# Designing a minibinder against a glutaredoxin domain-containing protein

Target sequence: MNIDLQGNVLIRHQSIPDCQKCEESKKILDQNKIKYTIINADKKFFGSLMKITKSTQVPQIIINGEFIGDYDQLVKYFNKENDENS

Starting minibinder: DEEEEEEDERLLLIIVLLMLKGRARKQGDPRLERAADIVIREIASGDGSEERIAAALRRLIVLAEYNEAVRWLLRQDEDFREFIRRFIRRRR

Predicted complex (target, then binder):
């Protein structure tokens, strides 16, 4: 089991092998030079994860131990960080 | 398969512990952060005994009681707490 101890994790679902939002989320993480671990969860694992994160979205993203949400929340997360002058 | 369920439970526990570690870091609680990291490493090595993992979890829970943000997280999610308790109980 190889998981990033800094707490950067992207959880995807095995039943969705062509997950476009997963790929776009990976691009954002890569662009921001974040080292992360990908977990390819089966249905049972993802169901258990949803009870903890309270999210049904794919992917589910954690940065530095903080649950960010899905792709849409990740985009907002980095847009706010980049937009210091509105 | 009982073995697959145990591996899934360990991975899910690691995710939970990463979130606790992040909360401890934000609160400036390095002792709690190290306690979470110890449990994570015991699970991630794949050879940590259930008794060692359970003991490290019990220590983590004690330290978390002194961190209001982490204690709040543990109190707000009964499924979260029950998952941890079940893991600790299996050592018996």
């Amino acid at each position: 089991m190889n998981i990033d101890l800094q707490g950067n994790v992207l959880i995807r679902h095995q039943s969705i092998p062509d997950c476009q939002k997963c790929e776009e989320s990976k691009k954002i993480l890569d662009q921001n030079k974040i080292k992360y671990t990908i977990i390819n969860a089966d249905k049972k694992f993802f169901g258990s994860l949803m009870k903890i994160t309270k999210s049904t979205q794919v992917p589910q993203i954690i940065i530095n131990g903080e649950f960010i949400g899905d792709y849409d929340q990740l985009v907002k997360y980095f847009n706010k960080e980049n937009d210091e002058n509105s | 398969d009982e073995e697959e369920e145990e591996e899934d439970e360990r991975l899910l526990l690691i995710i939970v512990l990463l979130m606790l570690k992040g909360r401890a870091r934000k609160q400036g609680d390095p002792r709690l952060e190290r306690a979470a990291d110890i449990v994570i490493r015991e699970i991630a090595s794949g050879d940590g005994s259930e008794e060692r993992i359970a003991a490290a979890l019990r220590r983590l829970i004690v330290l978390a009681e002194y961190n209001e943000a982490v204690r709040w997280l543990l109190r707000q999610d009964e499924d979260f707490r029950e998952f941890i308790r079940r893991f600790i109980r299996r050592r018996r």

All structures and binding effects here are model predictions, and experiments might show something different.

## Helix 1 and the target's hydrophobic surface

What do L12A, in the binder's first helix, and D77V, in a loop, do together? The mutant is predicted to impair binding, so the starting design remains the running best. Leu12 lies against the target's Phe45, Ser48, Leu49 and Ile52, whereas alanine reaches only Phe45. Val77 touches the target's Ile52 but gives up the aspartate's salt bridge to Lys54. Lost hydrophobic coverage is a plausible cause, though the pair cannot be separated.

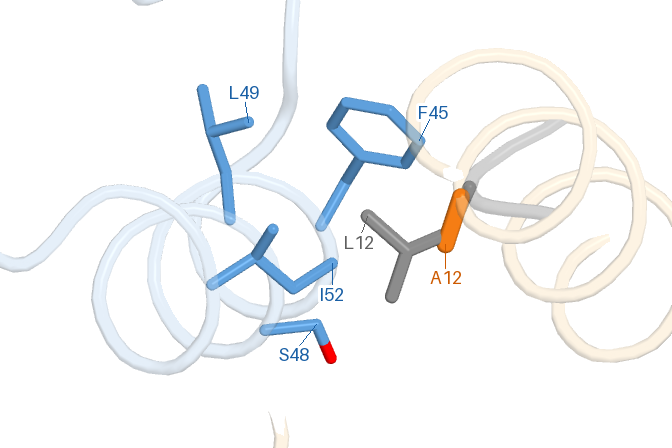
L12A beside the target's Phe45, Ser48, Leu49 and Ile52, with the old side chain gray, the new one orange and target residues blue. Only one of the repeated predictions is pictured each time, with dashes for its possible hydrogen bonds; a bond that most other predictions lack is treated as absent in the text.

How do I15A and L18M in helix 1 fare with R41E in helix 2? This mutant is less likely to bind, by the model, and is set aside. In the running best, Ile15 rests on the target's Ile39, Phe45 and Leu49, Leu18 meets its Ile3, Leu5 and Gly7, and Arg41 only grazes its Leu5. The mutant has no reliable placement on the target. Alanine may leave a hydrophobic gap, but any of the substitutions could contribute.

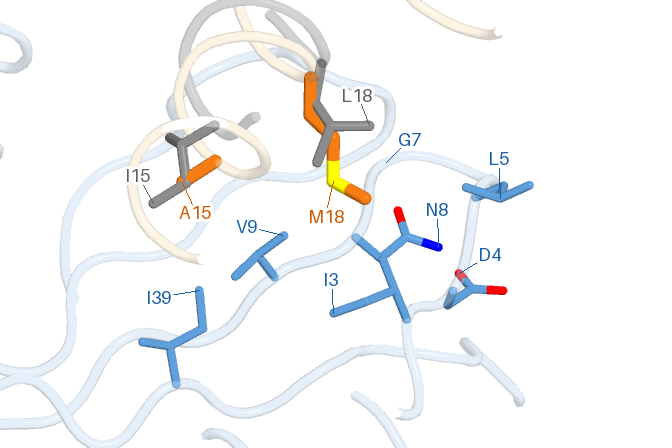
L18M and I15A, with target residues including Ile3, Leu5, Gly7 and Ile39.

What about L18I alone? Predicted binding is about the same, and the running best stands. Isoleucine, which branches nearer the backbone, keeps the contact with the target's Gly7 but loses Ile3 and Leu5. Elsewhere, a salt bridge from binder Asp79 to target Lys51 appears as the one from binder Asp77 to target Lys54 disappears. Leucine's wider reach seems dispensable.

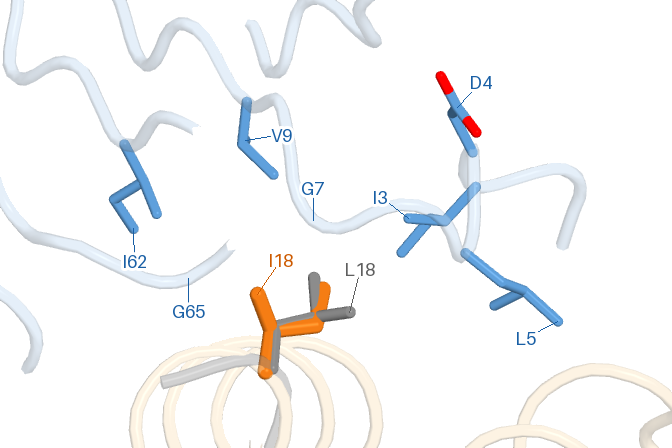
L18I near the target's Ile3, Leu5, Gly7 and Val9.

What happens with I15W? It is predicted to impair binding severely and is dropped. Isoleucine's packing against the target's Ile39, Phe45 and Leu49 gives way to a complex the model cannot place with confidence. Tryptophan is also hydrophobic, so the likely problem is that its large, rigid ring does not fit between the two surfaces.

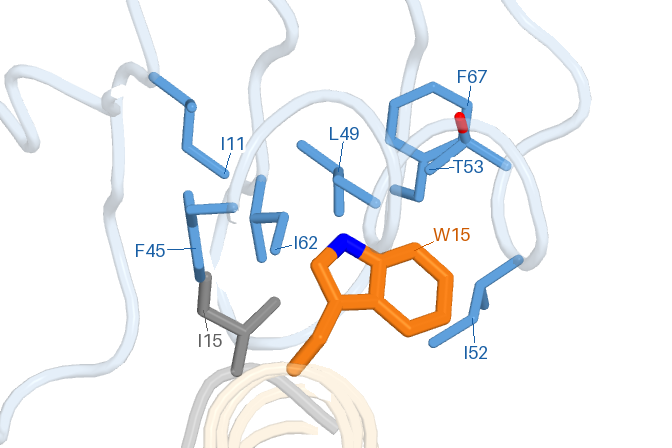
I15W among target residues including Ile11, Phe45, Leu49 and Ile62.

How does L12F compare with the running best? The mutant is about as likely to bind, by the model, and is not adopted. Phenylalanine covers the same target residues as leucine: Phe45, Ser48, Leu49 and Ile52. Some other contacts slip, including binder Val16 on target Ile52. This patch apparently has room for a ring, without rewarding it alone.

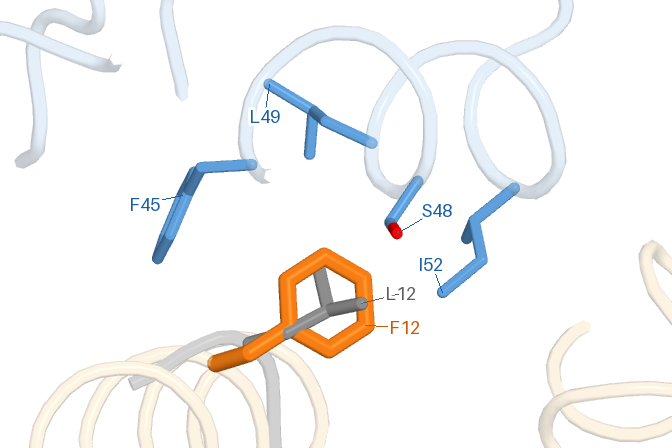
L12F against the target's Phe45, Ser48, Leu49 and Ile52.

What follows from pairing L11A in helix 1 with D77N in the loop? Predicted binding hardly changes, so neither is kept. Ala11 still touches the target's Met1 and Phe45 but no longer its Ile39. Asn77 exchanges the salt bridge with target Lys54 for contact with Ile52. Neither the full leucine nor that bridge appears essential here.

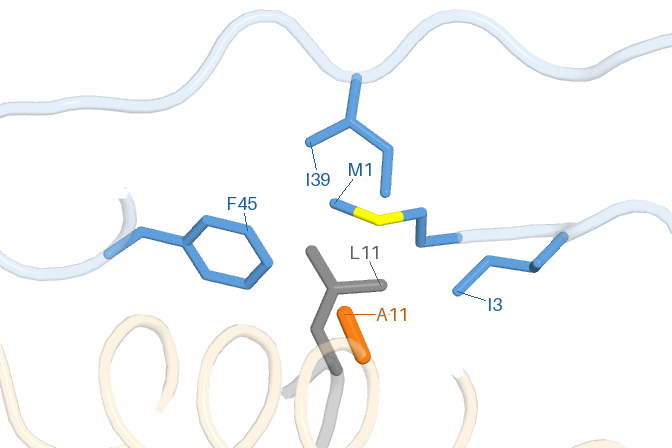
L11A with the target's Met1, Ile3, Ile39 and Phe45.

What if D8Q, L12F and L18I are combined along helix 1? The mutant is predicted to improve binding and becomes the running best. Asp8 touches the target's Phe45 but sits close to its Asp42, negative charge beside negative charge. Neutral Gln8 instead hydrogen-bonds to the backbone of the target's Asn40 and Asp42 and packs against Ala41 and Asp42. Phe12 and Ile18 make the same contacts as in their single mutants.

Since those mutants each changed little, trading repulsion for hydrogen bonds is the likeliest explanation. D8Q is not tested alone, however, and the substitutions may cooperate.

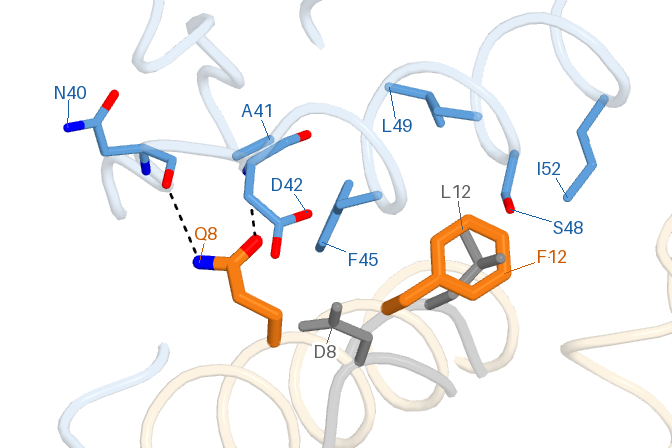
L12F and D8Q with the target's Asn40, Ala41, Asp42, Phe45, Ser48, Leu49 and Ile52.

## Where helices 1 and 2 meet the target

How does the design respond to L11I in helix 1 and I40T in helix 2? The model finds it about equally likely to bind, leaving the running best in place. Binder Ile11 retains leucine's contacts with the target's Ile3, Ile39 and Phe45 but loses Met1. Binder residue 40 only brushes target Leu5 in either form, which may be why polar threonine is tolerated.

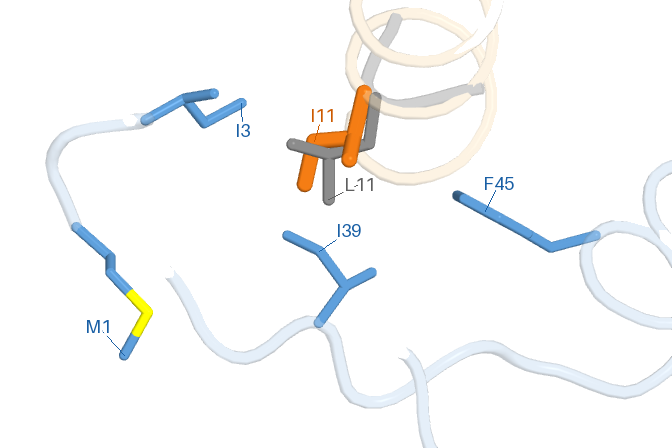
L11I beside the target's Met1, Ile3, Ile39 and Phe45.

What comes of the neighboring substitutions I15V and V16L? This mutant is more likely to bind, by the model, and takes over as the running best. Val15 keeps the target's Ile11 and Phe45 while letting go of Val9 and Ile39. Leu16 packs against target Ile52, which the shorter valine scarcely reaches. Binder Lys21 also hydrogen-bonds to the backbone of target Leu5, and binder Ile40 settles against that residue. Shifting bulk from position 15 to 16 may seat the helix better, though neither substitution can take sole credit.

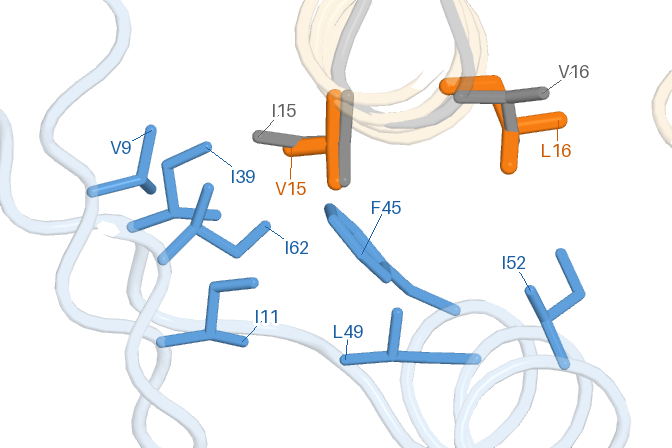
I15V and V16L with target residues including Val9, Ile11, Ile39, Phe45 and Ile52.

What does A44M do in helix 2? It leaves predicted binding essentially unchanged and is not retained. Alanine touches the target's Ile3, and methionine extends to Met1 and Leu5 as well. Extra contact brings no evident benefit, perhaps because holding a flexible side chain against the end of the target's chain has its own cost.

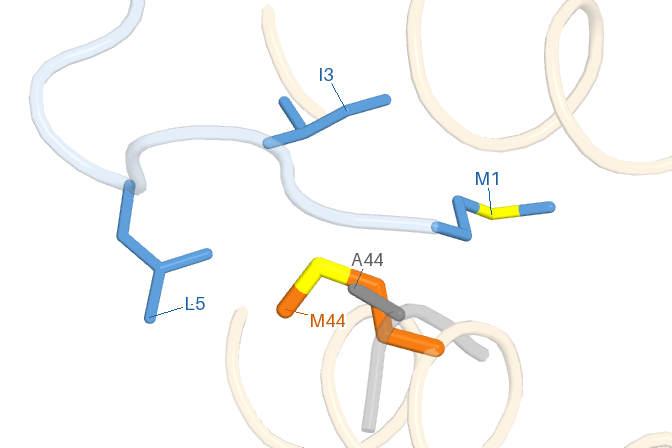
A44M near the target's Met1, Ile3 and Leu5.

And R41E in helix 2 with A64G in helix 3? Together they are predicted to improve binding, and both enter the running best. Binder residue 41 packs against target Leu5 before and after its charge is reversed, and binder residue 64 has no lasting target contact in either form. Binder Ile18 gains a contact with target Val9, but the contacts do not really explain the improvement.

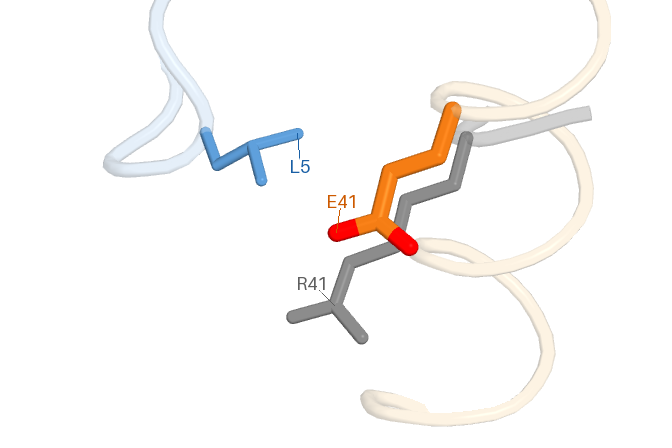
R41E next to the target's Leu5.

## The ends and flanks of helix 1

What is the effect of E4D with L11V? The mutant is less likely to bind, by the model, and the running best is unchanged. Glu4 hydrogen-bonds to the target's Gln14, a link the shorter aspartate loses. Val11 keeps the target's Met1 and Ile39 and adds Phe45, while binder Val15 loses Phe45 and binder Ile18 loses target Val9. The missing hydrogen bond or the shifted packing could be responsible; size at position 11 is a weak explanation, since alanine was tolerated.

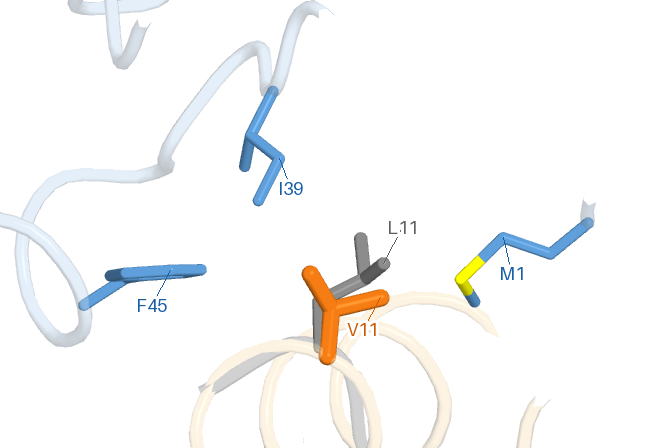
L11V with the target's Met1, Ile39 and Phe45.

How do V15N, R25K and K26Q fare together? They are predicted to impair binding greatly and are discarded. In the running best, Val15 packs against the target's Ile11 and Phe45, Arg25 hydrogen-bonds to the backbone of its Asn64, and Lys26 forms a salt bridge with its Glu66. No dependable pose emerges for the mutant. Asparagine brings a polar amide to a hydrophobic surface, lysine lacks arginine's broad hydrogen-bonding group, and glutamine cannot form a salt bridge. Any of these may matter.

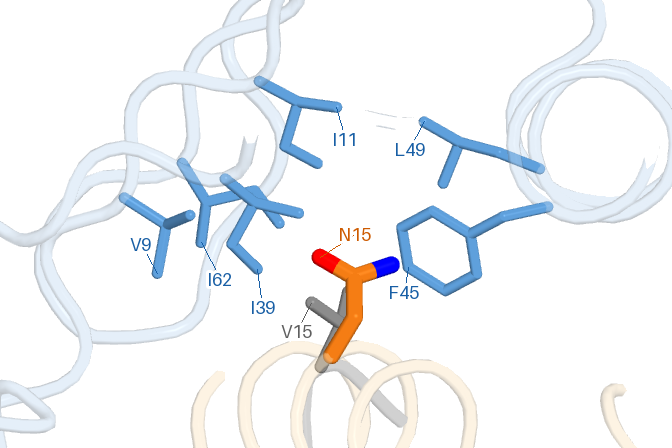
V15N among the target's Val9, Ile11, Ile39, Phe45, Leu49 and Ile62.

What about K21D in helix 1 with D79E in helix 5? By the model, this mutant is far less likely to bind, and it goes no further. Lys21 donates a hydrogen bond to the backbone of target Leu5, which a charged aspartate cannot do. Binder Ile18 and Glu41 also lose their contacts with target Val9 and Leu5, respectively. Residue 79 has no steady target contact before or after, so K21D is the stronger suspect, although it is not isolated.

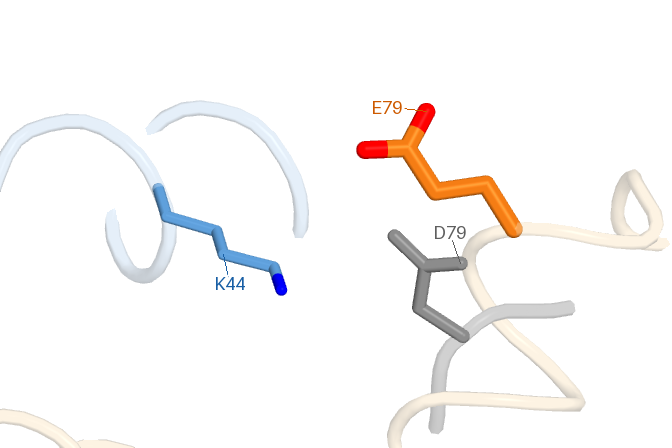
D79E shown with the target's Lys44.

What results from M19L in helix 1 and A36L in helix 2? Binding is predicted to be impaired, so the running best stays. Both methionine and leucine at 19 contact the target's Ile62, and residue 36 stays clear of the target in either form. Binder Ile18 loses target Val9, while binder Glu9 gains a salt bridge with target Lys44. These small shifts leave the result largely unexplained.

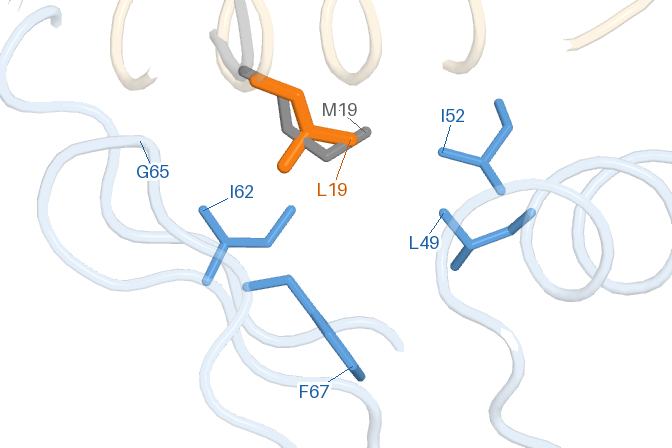
M19L near target residues including Leu49, Ile52 and Ile62.

## Helix 5 and the loop before it

How does F80I in helix 5 fare? It is predicted to improve binding and joins the running best. Phe80 has no steady target contact at this stage, whereas isoleucine packs against the target's Ile52. Binder Met19 and Trp72 now reach Ile52 too, while binder Gln76 leaves it. The smaller, branched side chain probably lets hydrophobic groups close around this target residue.

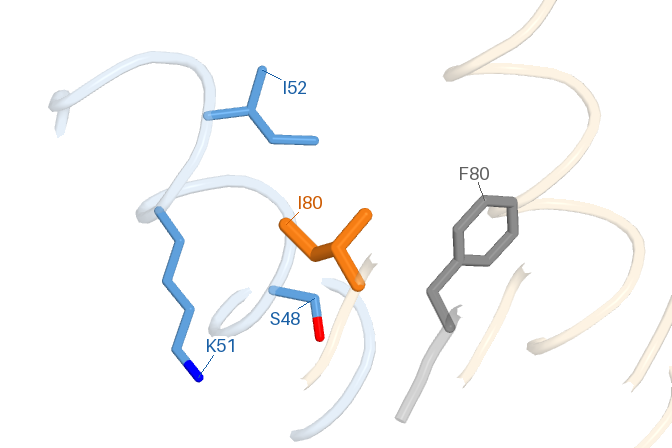
F80I beside the target's Ser48, Lys51 and Ile52.

What happens when E9I in helix 1 accompanies D77K in the loop? The mutant is much less likely to bind, by the model, and neither substitution is kept. Glu9 only skims the target's Lys44, and isoleucine makes no lasting contact. Asp77 forms a salt bridge with the target's Lys51, which Lys77 loses, and binder Ile80 comes off target Ile52. Neutral asparagine was tolerated at 77 in an earlier design, so repulsion between lysines may matter more than the missing bridge. E9I may also contribute by removing a negative charge near target Lys44.

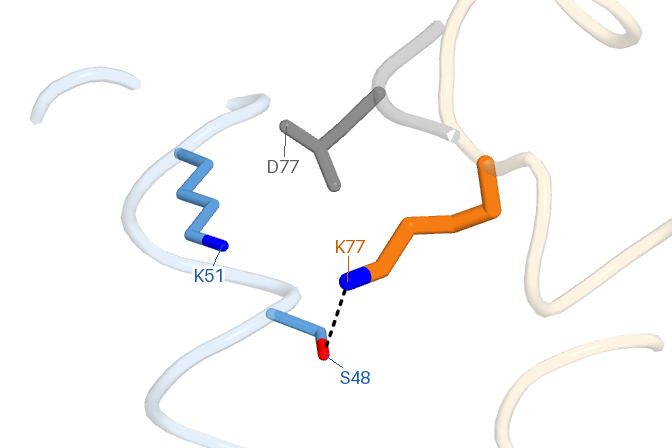
D77K with the target's Ser48 and Lys51, the old binder overlaid on the new pose.

## The whole interface

The best design overall carries D8Q, L12F, I15V, V16L, L18I, R41E, A64G and F80I. By the model, it is far more likely to bind than the starting design, and its interface is predicted with confidence.

Final sequence: DEEEEEEQERLFLIVLLIMLKGRARKQGDPRLERAADIVIEEIASGDGSEERIAAALRRLIVLGEYNEAVRWLLRQDEDIREFIRRFIRRRR

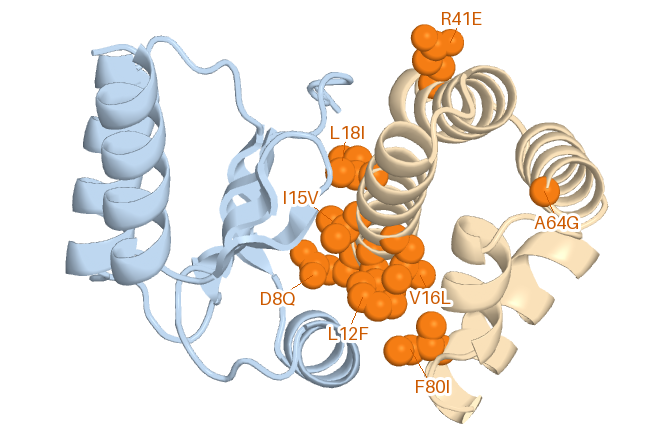
The final complex, with the target pale blue, the binder pale orange and side chains that differ from the start as orange spheres.

The predictions favor a hydrophobic face on helix 1. Binder position 12 suits leucine or phenylalanine, spanning the target's Phe45, Ser48, Leu49 and Ile52. Position 15 suits a compact, branched residue such as valine against the target's Ile11 and Phe45, with leucine beside it at 16. Position 11 is more forgiving, and 18 accepts leucine or isoleucine. Binder Met19, Trp72 and Ile80 gather around target Ile52.

Around this core, the model favors matched polar partners: binder Gln8, Lys21 and Arg25 hydrogen-bonding to the target's backbone, Lys26 facing target Glu66, and acidic residues facing target Lys44 and Lys51.

The clearest thing to avoid, by these predictions, is tryptophan at binder position 15. Combined mutants also caution against alanine at 12 or 15, asparagine at 15, aspartate at 21, lysine at 77, and a negative charge beside the target's Asp42.